# Side-chain substitutions in a minibinder for a carboxypeptidase regulatory-like domain protein

The starting design is a 68-residue minibinder modelled against a bacterial carboxypeptidase regulatory-like domain-containing protein. Every structure and effect on binding here is a computer prediction, not a measurement.

Target sequence: MLVMLVAVPVLSRAESPERAPPGVFIGTVIGVKSGEPVPDVAVIATSPSFSGERGAVTDEQGRYRLPMLPAGTYTLRFEHPDFNTYSRSDILLRANRTVRVKVELLELPPPPPPPDPAIVKQTRK

Starting design: DNALYVFSRTFVKAGETFANYLVISPAGRERRRTFFLPSAERRRRFEKYFRRLGRQLGAKRVRFYDLN

The two are predicted to dock like this:
Amino acid sequence: MLVMLVAVPVLSRAESPERAPPGVFIGTVIGVKSGEPVPDVAVIATSPSFSGERGAVTDEQGRYRLPMLPAGTYTLRFEHPDFNTYSRSDILLRANRTVRVKVELLELPPPPPPPDPAIVKQTRK
Amino acid sequence: DNALYVFSRTFVKAGETFANYLVISPAGRERRRTFFLPSAERRRRFEKYFRRLGRQLGAKRVRFYDLN
Repeated sequence: MLVMLVAVPVLSRAESPERAPPGVFIGTVIGVKSGEPVPDVAVIATSPSFSGERGAVTDEQGRYRLPMLPAGTYTLRFEHPDFNTYSRSDILLRANRTVRVKVELLELPPPPPPPDPAIVKQTRK
Repeated sequence: DNALYVFSRTFVKAGETFANYLVISPAGRERRRTFFLPSAERRRRFEKYFRRLGRQLGAKRVRFYDLN
């Protein structure tokens, strides 16, 4: 029963262009309040020049690299659960070029602790 | 049943390591991404990101499936 409900989707082996795309984004991510590098940020690139999303993750020094991108106009989105999501659009990436995009992310307040069940009113759940 | 699912398949292109991911949120929405993951350290950080995301979305757990 459980096996049929969690069917494993088929991922394509690779979505690779016939020619290696030459464009690269590099950069760093810093917290606005801390001024410190932010590790574990998902950096997501999208463009009308291809379908899907290309991603990278920042290291301990907040550094990222997105290689092998076709030329085009890009949106870069920076996602981390503890920070506001930030997007930067209309970034032109030319063939054989490396574009550096440095980003500052605003820290979110920590989430509230789970409520005590005795405090939660059951009539309006 | 309230889980974030992350399916992955790793591949190498031009000497660089990538992973194709299919992410299924607790609400059942699907998202496909290709990540540049050149090292085990970057893969660990990628997984840490999804564990945090799962908590933010209210998922009871995060499940990683390697399809290789």

The binder's third strand pairs with the target's backbone at E53 and G55. Its helix lies over the target's V57 and offers basic side chains to the target's D40 and D59. Its first two strands meet the target's V8 to L11 stretch and a patch formed by R65, P67 and M68.

Each candidate is compared with the current lead, initially the starting design. Only substitutions that score above the lead are carried forward.

## 1. R32N

Binder R32, on the third strand, only grazes target V10, L11 and E53. With asparagine here, the candidate scores below the current lead. N32 forms a backbone hydrogen bond with target E53, but the binder shifts and loses contacts with target L11, S12 and I44, which probably outweighs that gain.

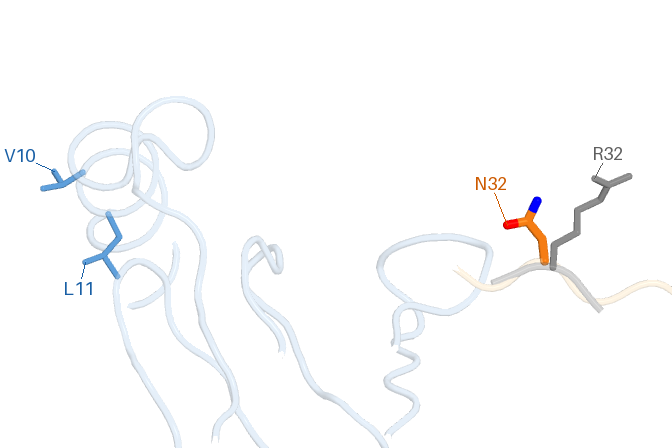
R32N near target V10 and L11, with the old side chain gray, the new one orange and target residues blue. These views use one predicted model apiece and draw its polar contacts as dashes; the discussion ignores those that don't recur across predictions.

## 2. R31Y

Tyrosine replaces binder R31, a third-strand residue near the similarly charged target R77. The substitution is predicted to destabilize the complex. Y31 finds no lasting partner, and binder R42 loses its salt bridge to target D59, perhaps costing more than the relief from repulsion returns.

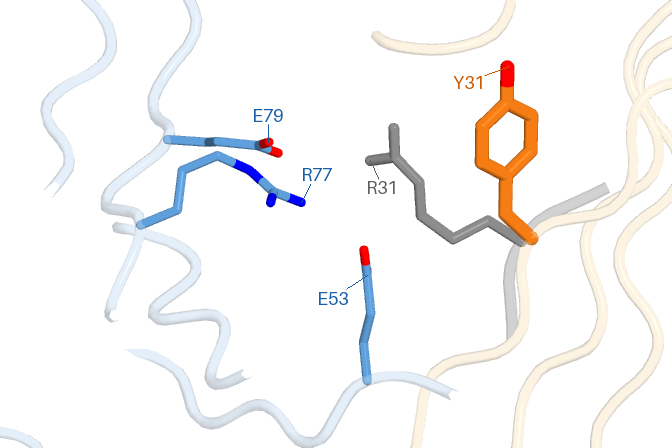
R31Y with target E53, R77 and E79.

## 3. F7Y

Binder F7, resting against target V8 and P9 from the first strand, gains a hydroxyl. This candidate scores below the lead. Y7 keeps no steady contact, and binder L22 leaves target P9. The polar group may suit this nonpolar stretch poorly.

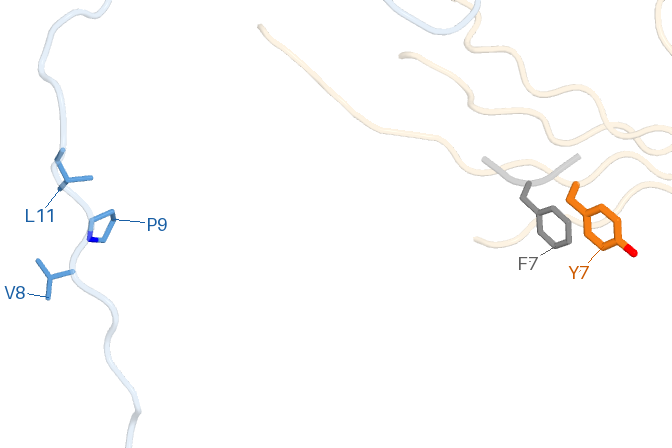
F7Y beside target V8, P9 and L11.

## 4. R42K

On the helix, binder R42 hydrogen-bonds to the backbone of target V57 and forms a salt bridge with target D59. Lysine here is predicted to destabilize the complex. K42 merely brushes D59, suggesting that arginine's reach and branched hydrogen-bonding group matter beyond its charge.

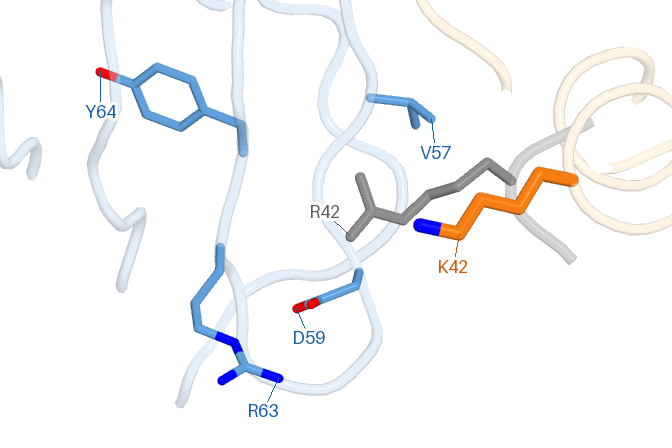
R42K among target V57, D59, R63 and Y64.

## 5. F7T

Threonine replaces the binder ring that lies on target V8 and P9. The result scores below the lead. The binder cannot be placed reliably, so its contacts are unknown, but both substitutions here fit a preference for a wholly nonpolar side chain.

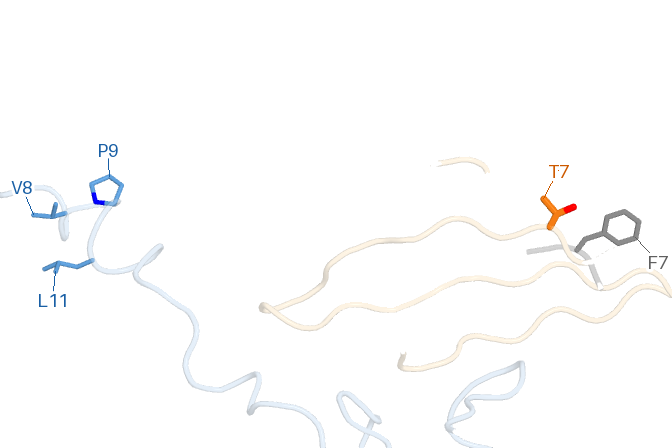
F7T with target V8, P9 and L11.

## 6. E16D

Binder E16, on the second strand, forms a salt bridge with target R65. Shortening it to aspartate is predicted to destabilize the complex. No dependable binding arrangement emerges; one possibility is that the shorter acid cannot reach R65.

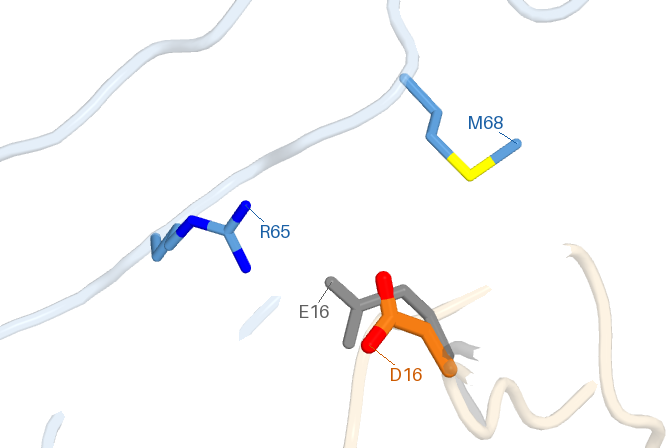
E16D laid onto the earlier design's pose, near target R65 and M68.

## 7. L22V

Valine replaces binder L22, which meets target P9 and L11 from the second strand. The candidate scores about level with the lead. V22 keeps both partners, so a smaller hydrophobic group seems sufficient.

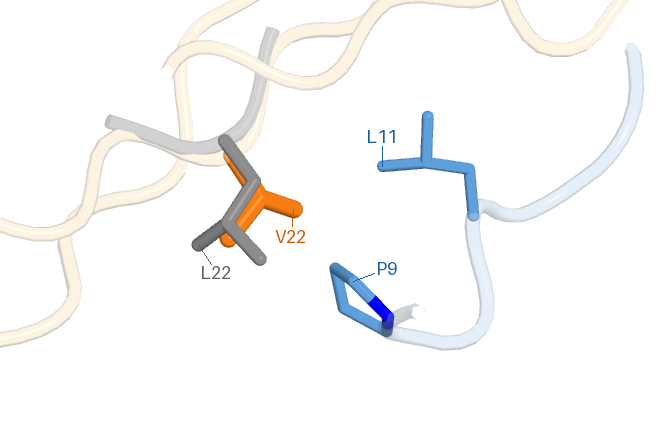
L22V beside target P9 and L11.

## 8. K48H

Binder K48, on the helix, pairs its charge with target D40. Histidine leaves predicted stability essentially unchanged. H48 has no persistent target contact, which suggests that this salt bridge contributes little, although new packing between binder L37 and target V57 could mask its loss.

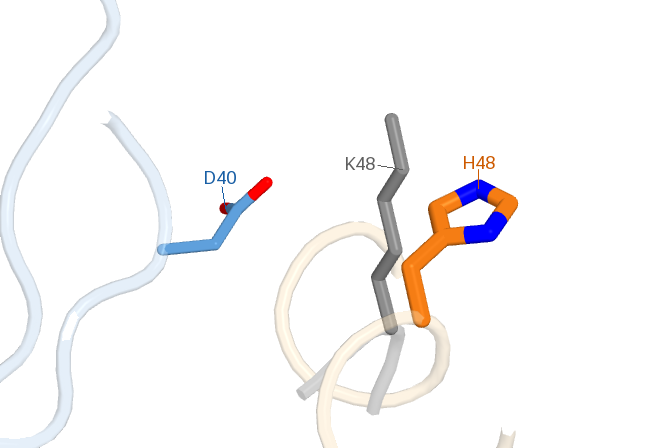
K48H near target D40.

## 9. R33F

Phenylalanine replaces binder R33 on the third strand. The arginine lies against target I44 and E53, forms salt bridges with target E53 and E79, and sits near the positive target R77. The substitution is predicted to stabilize the complex, and this candidate becomes the current lead.

F33 rests on target E53, which now pairs with binder R31, while some contacts with target P9, L11 and S12 lapse. Easing the crowding of positive charge while keeping E53 paired may explain the gain.

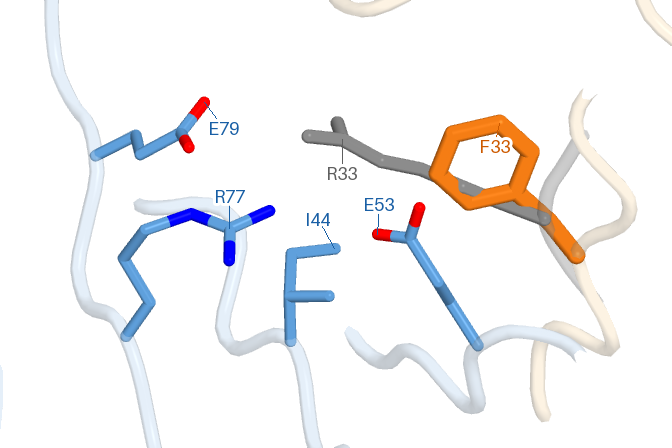
R33F among target I44, E53, R77 and E79.

## 10. F36D

Binder F36, on the third strand, shares a backbone hydrogen bond with target G55 and leans on target R65 and P67. With aspartate, the candidate scores far below the lead. Its placement is uncertain. Despite the nearby arginine, stripping water from a carboxylate at the strand junction may be too costly.

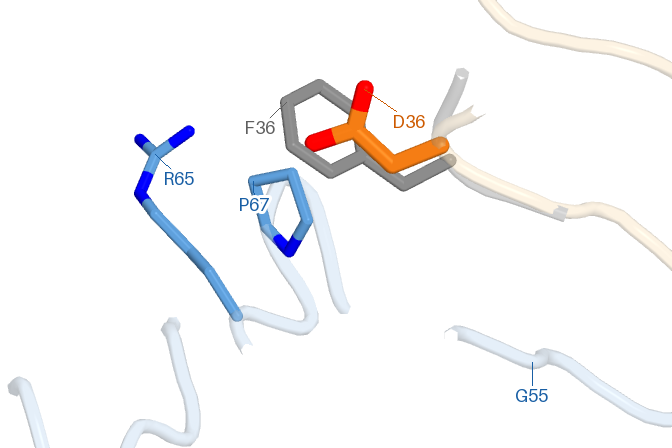
F36D laid onto the earlier design's pose, with target G55, R65 and P67.

## 11. T34N

Asparagine replaces binder T34, which pairs with the backbone of target E53 and G55 and touches target R54. Destabilization of the complex is predicted. Those contacts survive and the helix gains others, so the contacts do not explain the result. Asparagine's weaker preference for strands might.

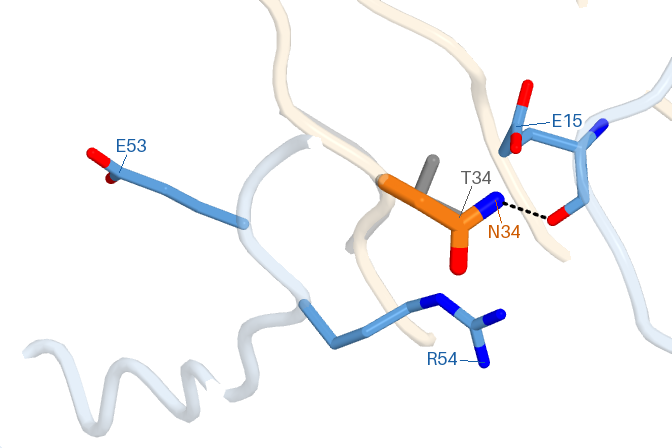
T34N near target E15, E53 and R54, with the old binder laid onto the new pose.

## 12. F36S

Serine takes the place of binder F36, whose ring covers target R65 and P67. This candidate roughly matches the lead's score. S36 retains the backbone bond to target G55 and contact with P67. The ring thus appears dispensable, pointing to aspartate itself as the trouble in F36D.

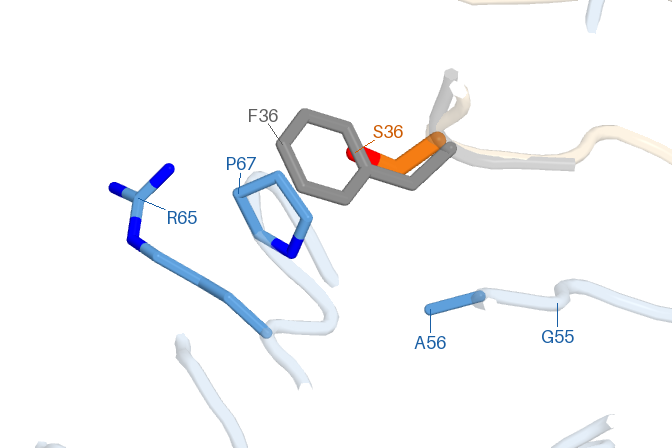
F36S near target G55, A56, R65 and P67, with the old binder laid onto the new pose.

## 13. F18R

Binder F18 lies over target P67 and M68 from the second strand. Arginine here is predicted to destabilize the complex greatly. R18 settles on no partner, binder A14 leaves target M68, and binder F36 leaves target R65. A charged group probably disrupts this whole packed patch.

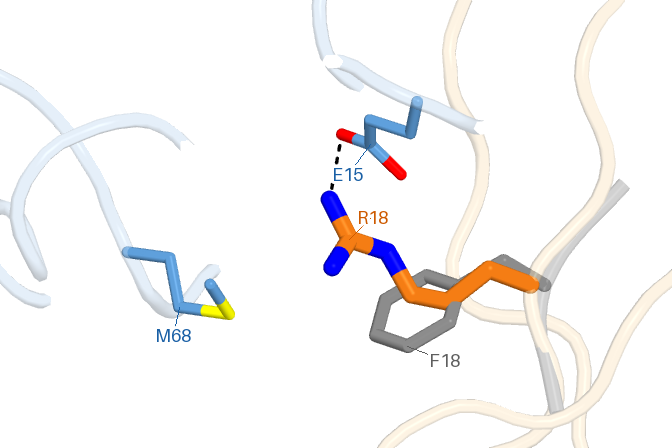
F18R near target E15 and M68, with the old binder laid onto the new pose.

## 14. R52H

Histidine replaces binder R52, a helix residue that in the current lead touches only target P81. The candidate scores far above the lead and takes its place. H52 stays on P81, while binder F33 gains packing with target I44 and binder R45 with target D40. A compact ring may fit the proline better, letting neighboring parts settle.

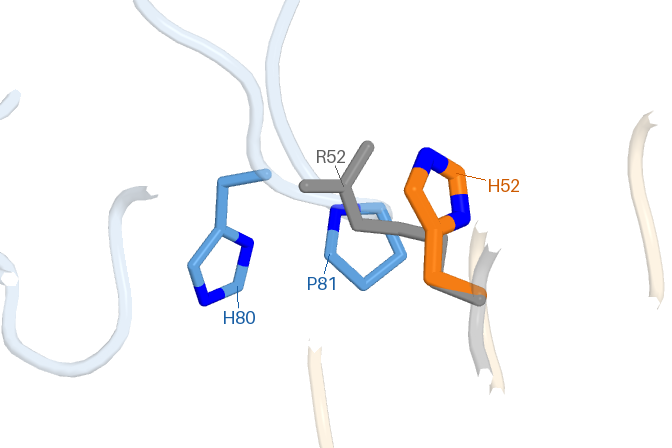
R52H near target H80 and P81, with the old binder laid onto the new pose.

## 15. T34E

Binder T34, paired with the target strand and touching target R54, becomes glutamate. Predicted stability hardly moves. E34 keeps the backbone bonds and adds a salt bridge to R54. However, binder K13 now sits near that positive charge and some packing on target I44 and V57 disappears, possibly cancelling the benefit.

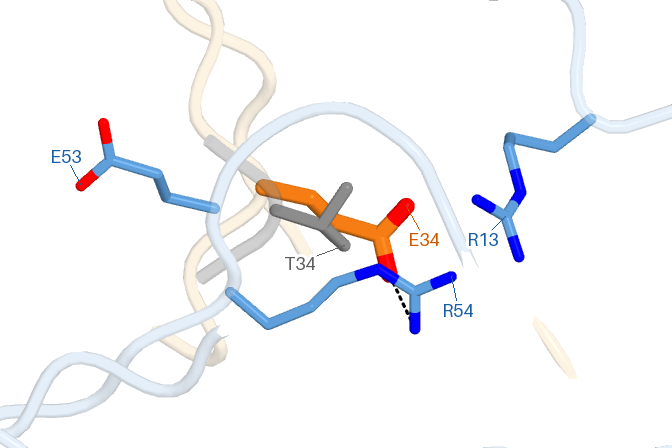
T34E with target R13, E53 and R54.

## 16. F46V

On the helix, binder F46 contacts target V57. Valine is predicted to stabilize the complex substantially, making this candidate the current lead. V46 still meets V57, binder F35 now reaches it too, and binder Y49 hydrogen-bonds to target E79. Removing bulk plausibly lets the helix and strand seat more closely.

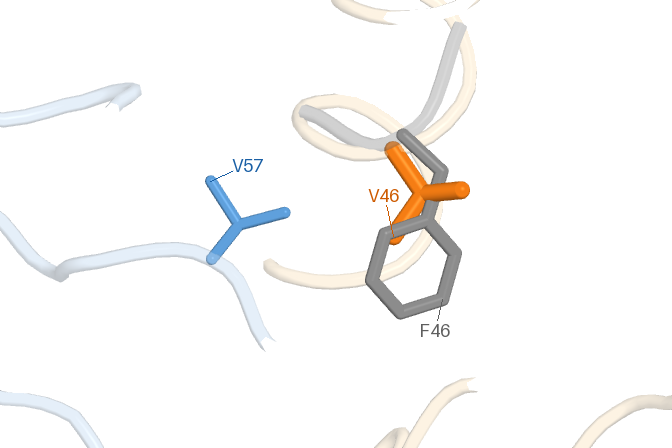
F46V beside target V57.

## 17. F36Y

Tyrosine adds a hydroxyl to binder F36, against target R65 and P67. The score is much the same as the lead's. Y36 preserves the contacts and adds a hydrogen bond to R65, which may simply replace one with water.

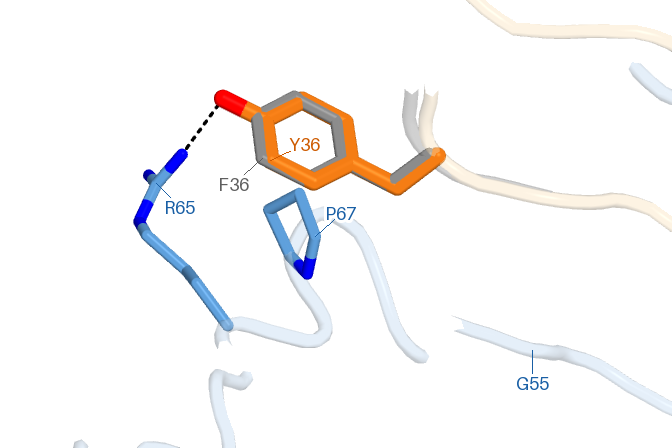
F36Y with target G55, R65 and P67.

## 18. F18Y

Binder F18, over target P67 and M68, becomes tyrosine. No appreciable change in stability is predicted. Y18 keeps both partners, unlike arginine, suggesting that the ring's packing surface is what matters.

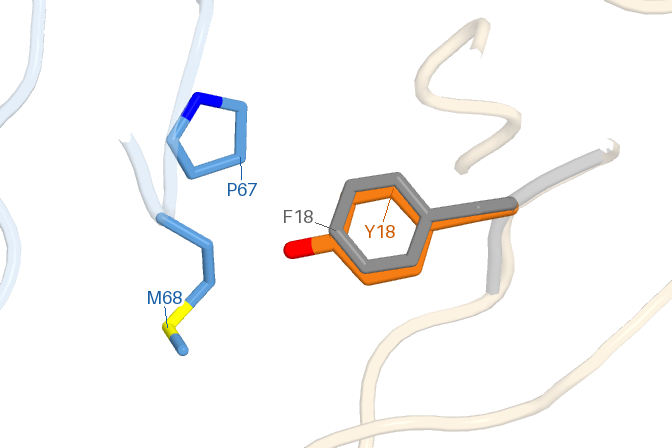
F18Y beside target P67 and M68.

## 19. T34Q

Glutamine replaces binder T34, next to target E53, R54 and G55. This candidate scores on a par with the lead. Q34 makes the same contacts. Glutamine generally suits strands better than asparagine does, which may explain why it is tolerated.

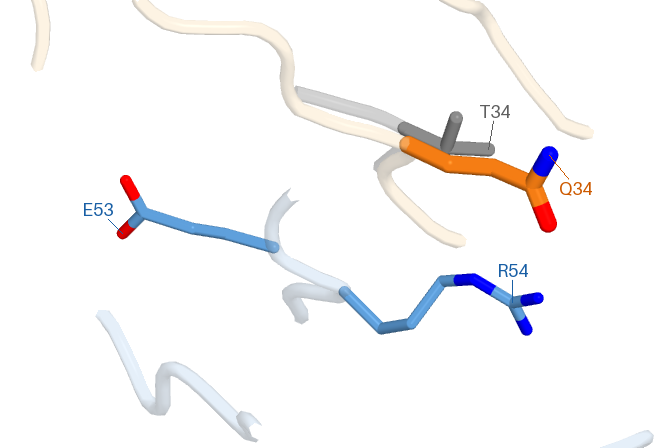
T34Q with target E53 and R54.

## What this target wants from a binder

The best design carries R33F+F46V+R52H. It scores far above the start, and its interface is predicted with confidence.

Final design: DNALYVFSRTFVKAGETFANYLVISPAGRERRFTFFLPSAERRRRVEKYFRHLGRQLGAKRVRFYDLN

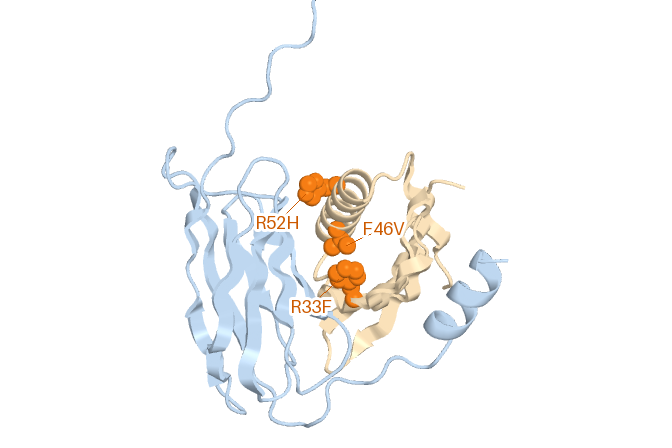
The final complex, with the target pale blue, the binder pale orange and side chains that differ from the start as orange spheres.

The predictions favor a binder strand, positions 32 to 36, paired with target E53 and G55. Binder position 34 accepts threonine, glutamate or glutamine, and position 36 an aromatic ring or serine. At position 33, near target R77, phenylalanine is favored over arginine.

Around this strand, they favor a nonpolar ring at binder position 7, an aromatic at 18 over target P67 and M68, and glutamate at 16 to reach target R65. The binder helix does best with arginine at 42, compact valine at 46 against target V57, and histidine at 52 against target P81.

On the binder, the predictions disfavor aspartate at 36 and arginine at 18 most strongly. They also disfavor asparagine at 32 or 34, tyrosine at 31, hydroxyl-bearing residues at 7, and shorter same-charge replacements at 16 or 42. An added salt bridge or hydrogen bond does not by itself improve predicted binding; the largest gains accompany smaller helix side chains and additional packing nearby.